Designing a minibinder against a Desulfovibrio carboxymuconolactone decarboxylase family protein

Target sequence: MSESQVELKESIGASWAQYRERMPEFAQAYDAIAAEAYAGGSIGAKHKRLMALCAAMIKGCRACILYQADNAIEQGATLDEFLETIAVATALGGTMGAAEATRLMQFLEERGMLD

Starting binder sequence: DDYYEFFKDFDEDFLKMMFKLFKELNKKFKGKNFFYYLFKGSPEAYAAQQAFAESGDEEDFYEFLYYFFKYYPFDYYDYYQ

Co-folded model of the target and the binder:
Amino acid sequence: MSESQVELKESIGASWAQYRERMPEFAQAYDAIAAEAYAGGSIGAKHKRLMALCAAMIKGCRACILYQADNAIEQGATLDEFLETIAVATALGGTMGAAEATRLMQFLEERGMLD
Amino acid sequence: DDYYEFFKDFDEDFLKMMFKLFKELNKKFKGKNFFYYLFKGSPEAYAAQQAFAESGDEEDFYEFLYYFFKYYPFDYYDYYQ
Repeated sequence: MSESQVELKESIGASWAQYRERMPEFAQAYDAIAAEAYAGGSIGAKHKRLMALCAAMIKGCRACILYQADNAIEQGATLDEFLETIAVATALGGTMGAAEATRLMQFLEERGMLD
Repeated sequence: DDYYEFFKDFDEDFLKMMFKLFKELNKKFKGKNFFYYLFKGSPEAYAAQQAFAESGDEEDFYEFLYYFFKYYPFDYYDYYQ
């Protein structure tokens, strides 16, 4: 993909917002589940987002990769922590894990986290 | 000996990001056994990874990528469909 990952995330978000507007009760329930799942507990909120990001790379969910990476950044995740997450995805998923991680790398570059 | 030929039809941004990714991973895991165990079943992939980690040049990267995809088979066209 040669397109901006930040712009792709924004485009997906706009489409998701249209769906949520038509399905307000579902959106509310969806948010409540996410709030409970990602809240910090025995595992801190940052690490829960990195866990989700790893799962997104293994699953190959492009939207999930971008949203979970954005949330991990909001929780203070560092480049080193993203690289370790990618290493787990590569160890588990081989070339497919590494290939999905290139989307993550491009997003991180656009967010100014590489260099 | 021209490993780039195996990737000439690949998306250039994909190859660029793969290059950057493994440059960062090579730096992160320098002096660690991550790549040794990742490529334990392929002496060629491990040797190519080591050569790329030392040189940082594109020729070694494409040799590494060739053996990486050979040891961990990757269907590029299925990935991009």

All structures and binding outcomes here are computed predictions, not laboratory measurements.

1. What happens with tryptophan in place of Glu24 and glycine in place of Tyr72 in the starting binder, our first template? Result: Predicted affinity is lower. In the template, Glu24 touches target Leu83, while loop residue Tyr72 lies against target Gly94 and Thr95. The mutant cannot be placed reliably, so its contacts are unknown.

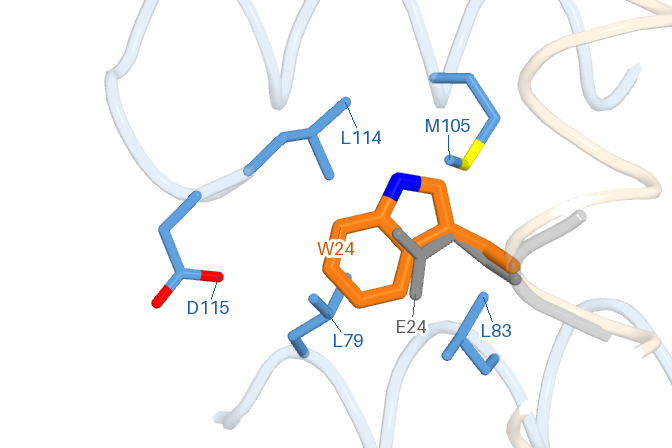
Tryptophan in place of Glu24 near target Leu83 and Met105, with the old side chain gray, the new one orange and target residues blue. These views use one predicted model apiece and draw its polar contacts as dashes; some don't hold up in repeat predictions, and the text doesn't count them.

2. How does the binder fare with methionine in place of Leu25 and glutamate in place of Lys28? Result: The pair is predicted to be neutral, and the template stays. Met25 reaches beyond target Leu83 to Ile86 and Ala87, while Glu28 replaces salt bridges to target Asp80 and Glu84 with a nearby like charge. Extra packing may offset the repulsion.

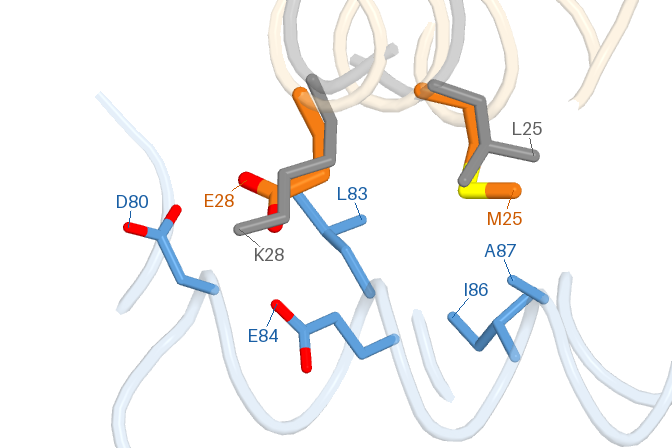
Methionine in place of Leu25 and glutamate in place of Lys28, with target Asp80, Leu83 and Glu84.

3. What about methionine in place of both Lys20 and Leu21 in binder helix 2? Result: Predicted affinity is about the same, and neither is kept. Met20 touches target Glu109 without lysine's salt bridge. Met21 retains leucine's contacts with target Ile86, Ala98 and Met105 and adds Ala101, perhaps compensating.

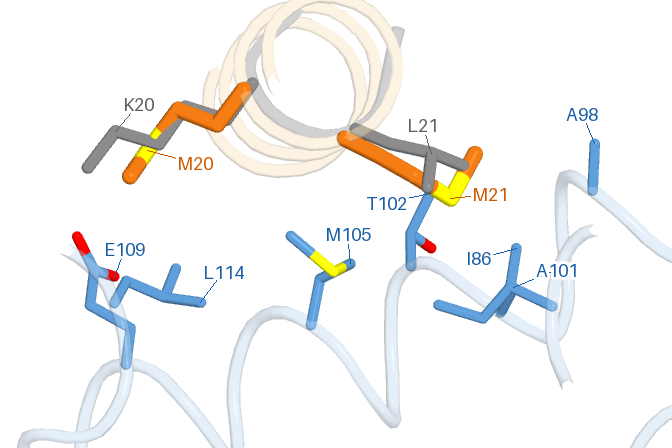
Methionine in place of Lys20 and Leu21, with target Ile86, Ala101, Met105 and Glu109.

4. What follows from threonine in place of Asp11 and tryptophan in place of Phe34? Result: This design is expected to be a weaker binder. In the template, Asp11 only grazes target Met1, and Phe34 in helix 3 rests against target Ala87. Tryptophan may be too bulky there, but no dependable complex emerges to show it.

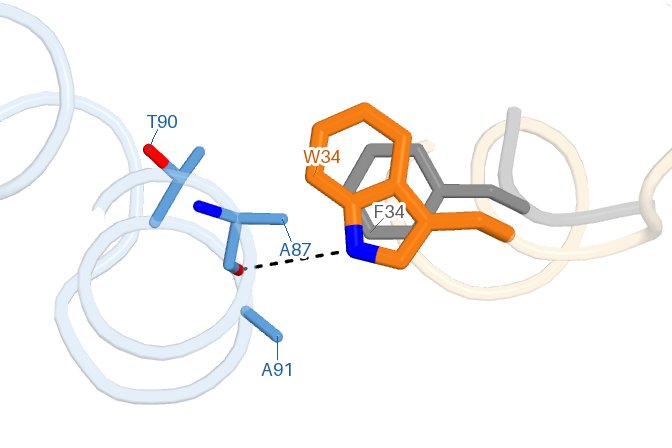
Tryptophan in place of Phe34, with target Ala87, Thr90 and Ala91.

5. What does alanine in place of Leu38 do in binder helix 3? Result: The mutation is predicted to be deleterious. Leucine meets target Thr90, which alanine is probably too short to reach, although the mutant's position on the target is uncertain.

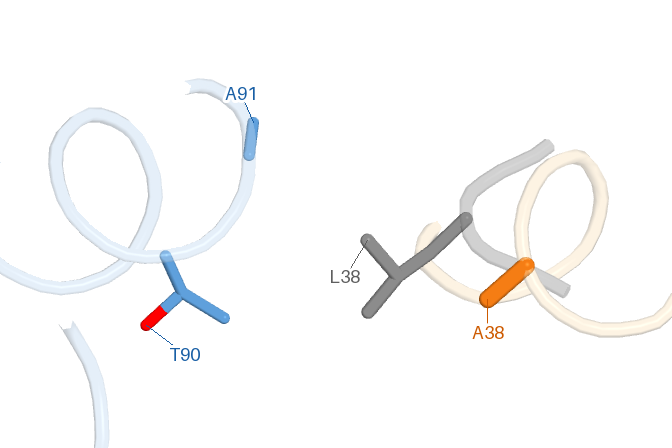
Alanine in place of Leu38, with target Thr90 and Ala91.

6. How about threonine in place of Phe69 in binder helix 5? Result: Predicted affinity is essentially unchanged, and the template stands. Phenylalanine leans on target Thr95, whereas threonine only brushes it, suggesting that this contact is dispensable.

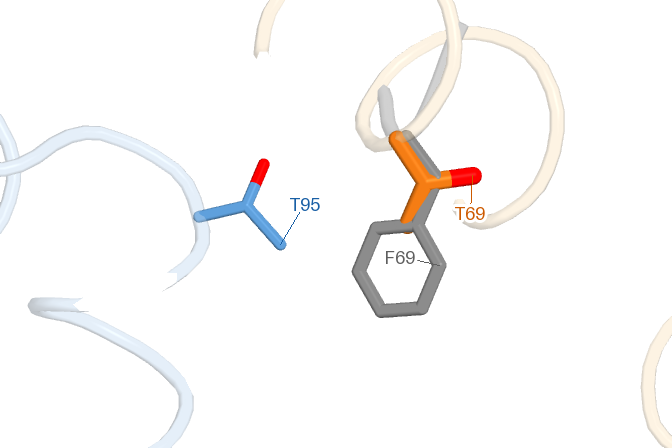
Threonine in place of Phe69, with target Thr95.

7. What comes of phenylalanine in place of Leu21 and methionine in place of Phe22? Result: The design is predicted to bind far more weakly. Both original residues contact target Ala98, and Leu21 also sits against target Ile86 and Met105. The new shapes may fit this hydrophobic patch poorly, but there is no trustworthy bound structure to check.

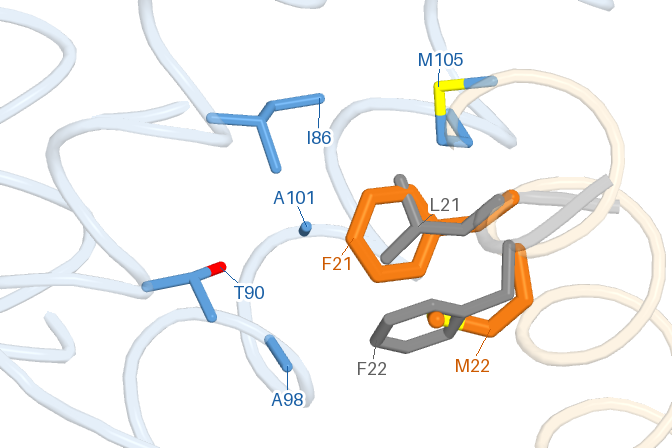
Phenylalanine in place of Leu21 and methionine in place of Phe22, with target Ile86, Ala98 and Met105.

8. What if the binder has tyrosine in place of Phe69? Result: It is a poorer predicted binder. Contact with target Thr95 fades, and binder Met18 loses target Ala99. Threonine shows the same changes without a penalty, so the contacts do not explain this outcome.

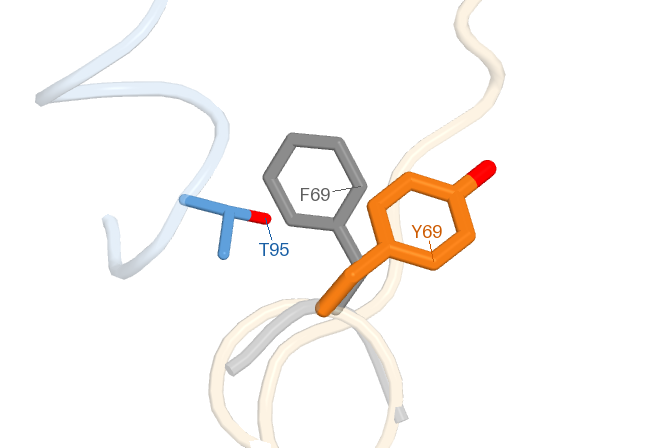
Tyrosine in place of Phe69, with target Thr95.

9. How do glutamine in place of Phe14 and isoleucine in place of Met18 affect the binder? Result: Predicted affinity is lower. The original helix 2 residues together cover target Ala98, Ala99 and Thr102. A polar amide and a shorter, branched side chain may cover them less well, though the mutant's binding arrangement is unresolved.

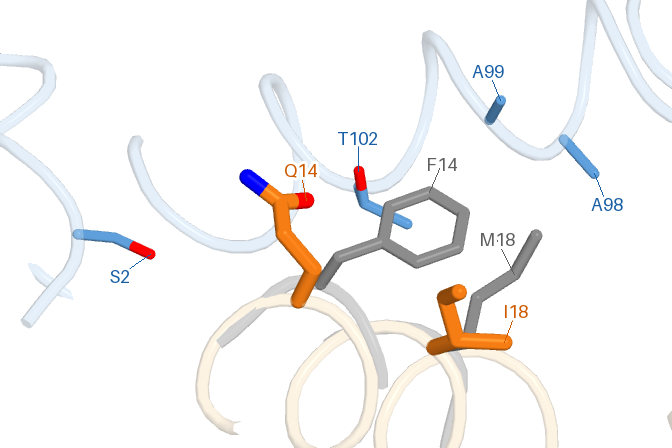
Glutamine in place of Phe14 and isoleucine in place of Met18, with target Ala98, Ala99 and Thr102.

10. What happens with leucine in place of Glu24 and histidine in place of Lys28? Result: The design is predicted to bind more tightly and becomes the template. Leu24 keeps the contact with target Leu83, now matching one hydrophobic side chain with another. His28 exchanges salt bridges for hydrogen bonds to target Asp80 and Glu84, and binder Asp13 gains a hydrogen bond to target Ser2. Either mutation, or both, could be responsible.

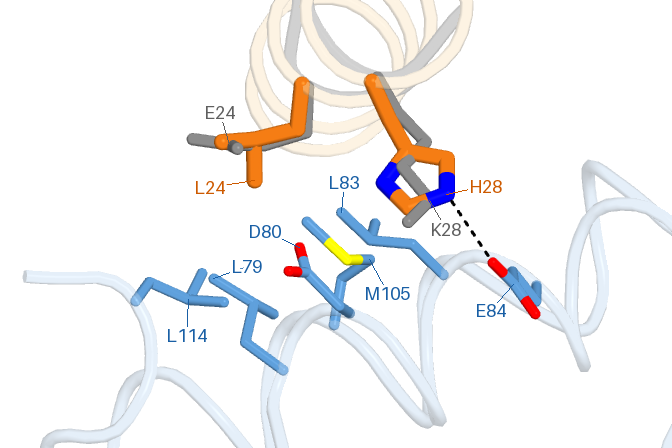
Leucine in place of Glu24 and histidine in place of Lys28, with target Asp80, Leu83 and Glu84.

11. What is the effect of leucine in place of Phe22? Result: It is predicted to be deleterious. The binder's ring reaches target Ala98, while leucine makes no consistent target contact. Hydrophobicity without that reach appears insufficient.

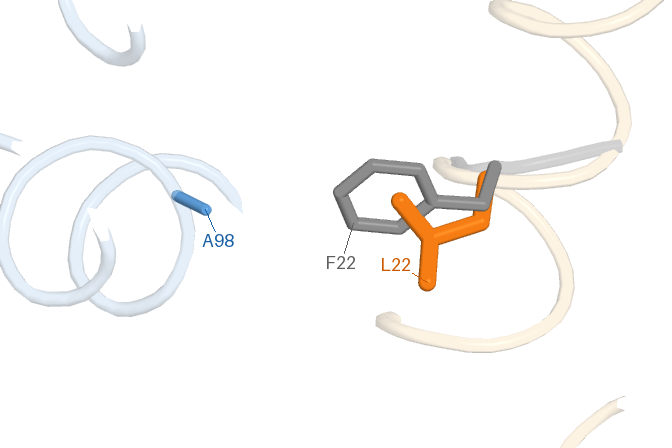
Leucine in place of Phe22, with target Ala98.

12. How does tyrosine in place of Phe29 fare in binder helix 2? Result: Predicted affinity is higher, and the mutation joins the template. Both rings rest against target Ala87, and the added hydroxyl shows no hydrogen bond to the target, so the contacts leave the gain unexplained.

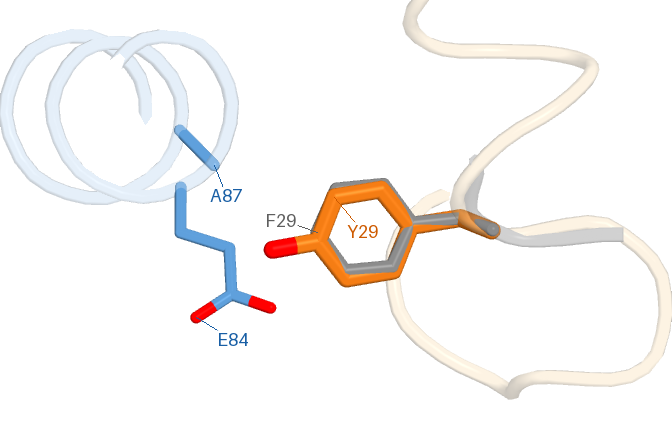
Tyrosine in place of Phe29, with target Glu84 and Ala87.

13. What about phenylalanine in place of Leu21 with methionine in place of Phe74? Result: This is expected to be a much weaker binder. Phe21 keeps target Ile86 and Met105 and adds Ala98, which Leu21 no longer touches in this template. Met74 retains target Thr95, Met96 and Ala99, but binder Pro73 loses its backbone hydrogen bond to target Thr95. Both trials containing Phe21 fare badly, hinting that the ring fits poorly, though neither isolates it.

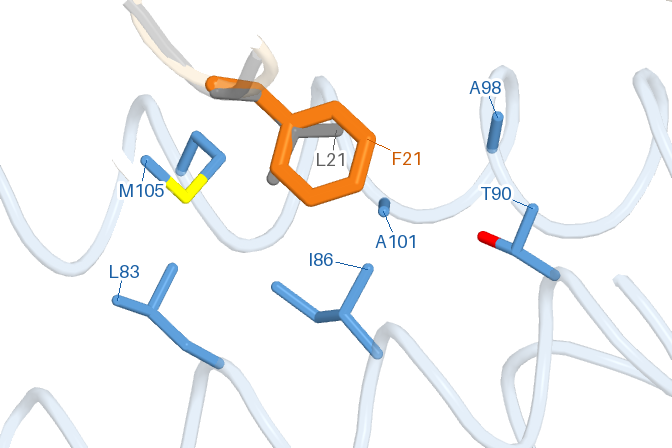
Phenylalanine in place of Leu21, with target Ile86, Ala98 and Met105.

14. What follows from alanine in place of Asp11 and methionine in place of Phe14? Result: The design is predicted to bind more weakly. Ala11 loses a glancing contact with target Ser2, and Met14 keeps target Thr102 but not Ala99. Binder Phe74 also loses target Ala99, and binder Tyr79 loses its hydrogen bond to that residue's backbone and its contact with target Met96. The Phe14 ring may therefore help organize its neighbors.

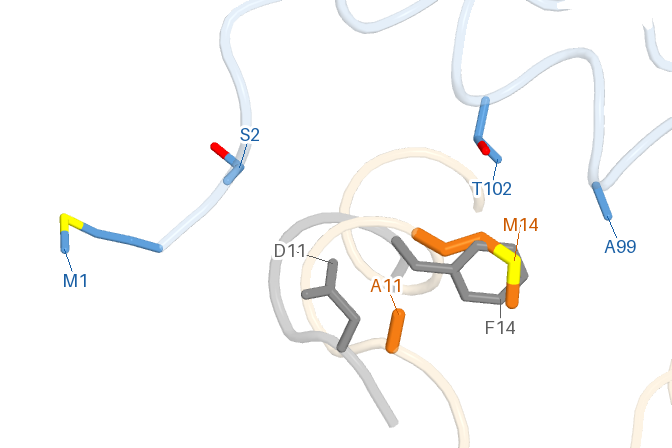
Alanine in place of Asp11 and methionine in place of Phe14, with target Ser2, Ala99 and Thr102.

15. What do aspartate in place of Tyr77 and leucine in place of Tyr80 do in binder helix 6? Result: The pair is predicted to be beneficial and enters the template. Neither position steadily contacts the target before or after. However, binder Tyr79 gains a hydrogen bond to target Thr102, plus packing and a backbone hydrogen bond with target Arg103, so the effect may be indirect.

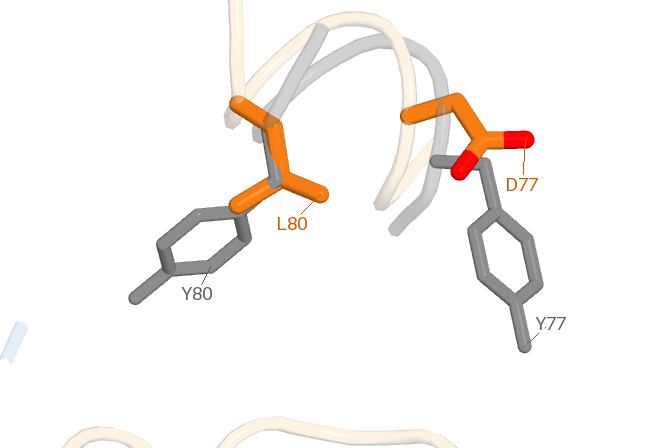
Aspartate in place of Tyr77 and leucine in place of Tyr80, with no target residue close enough to draw.

16. How does the binder respond to proline in place of Leu21? Result: Predicted affinity is far lower. No reliable complex is obtained. Proline lacks a backbone amide hydrogen and probably distorts helix 2, besides removing leucine's packing against target Ile86 and Met105.

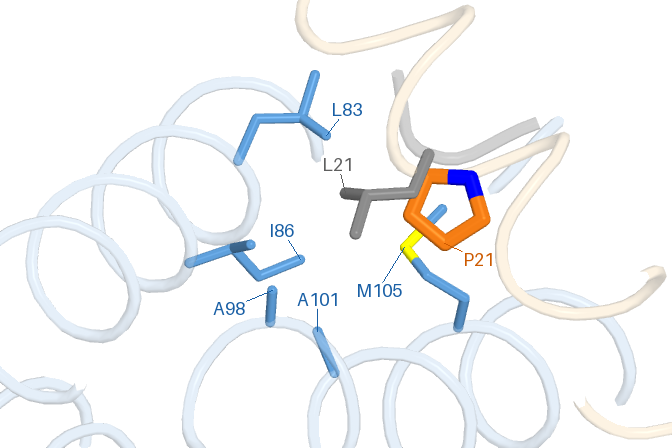
Proline in place of Leu21, with target Ile86, Ala98 and Met105.

17. What comes of arginine in place of His28 and threonine in place of Tyr72? Result: The design is a much poorer predicted binder. Arg28 forms a salt bridge with target Glu84 but gives up histidine's contact with target Asp80. Thr72 preserves the packing and backbone hydrogen bond with target Thr95. Losing the Asp80 contact or the aromatic ring could matter, and this trial cannot separate them.

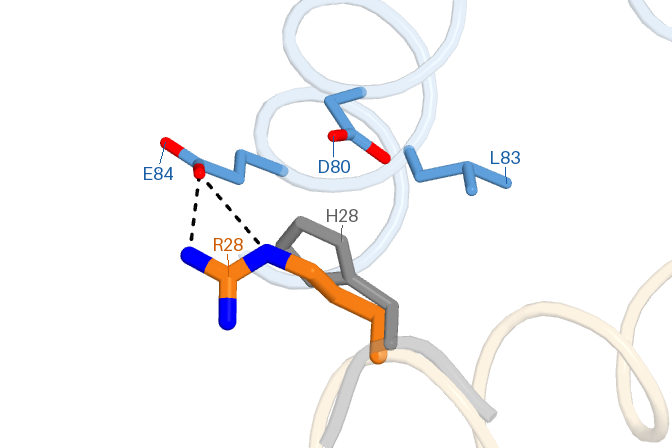
Arginine in place of His28, with target Asp80, Leu83 and Glu84.

The best design is the template from trial 15, carrying the new residues Leu24, His28, Tyr29, Asp77 and Leu80. It is predicted to bind far more tightly than the starting binder.

Final sequence: DDYYEFFKDFDEDFLKMMFKLFKLLNKHYKGKNFFYYLFKGSPEAYAAQQAFAESGDEEDFYEFLYYFFKYYPFDYDDYLQ

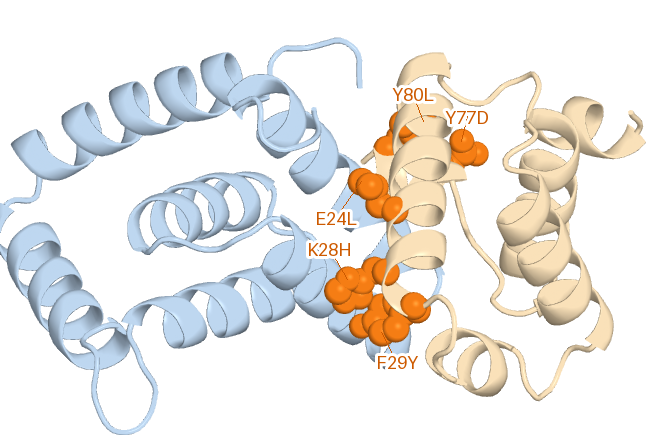
The final complex, with the target pale blue, the binder pale orange and side chains that differ from the start as orange spheres.

The predictions favor a hydrophobic face on binder helix 2 against target Leu83, Ile86, Ala98, Ala99, Thr102 and Met105. On the binder, that means phenylalanine at 14 and 22, leucine or possibly methionine at 21, and Leu24 paired with His28, which hydrogen bonds to target Asp80 and Glu84. Binder Tyr29 and Phe34 cover target Ala87, and binder Leu38 reaches target Thr90. The binder loop from Tyr72 to Phe74 holds target Thr95, while Asp77 and Leu80 together appear to help Tyr79 engage target Thr102 and Arg103.

The predictions disfavor proline at binder position 21, smaller side chains at 22 and 38, and tyrosine at 69, although threonine is tolerated there. With less certainty, because the mutations come in pairs, they also argue against phenylalanine at 21 and against replacing Phe14 or Tyr72.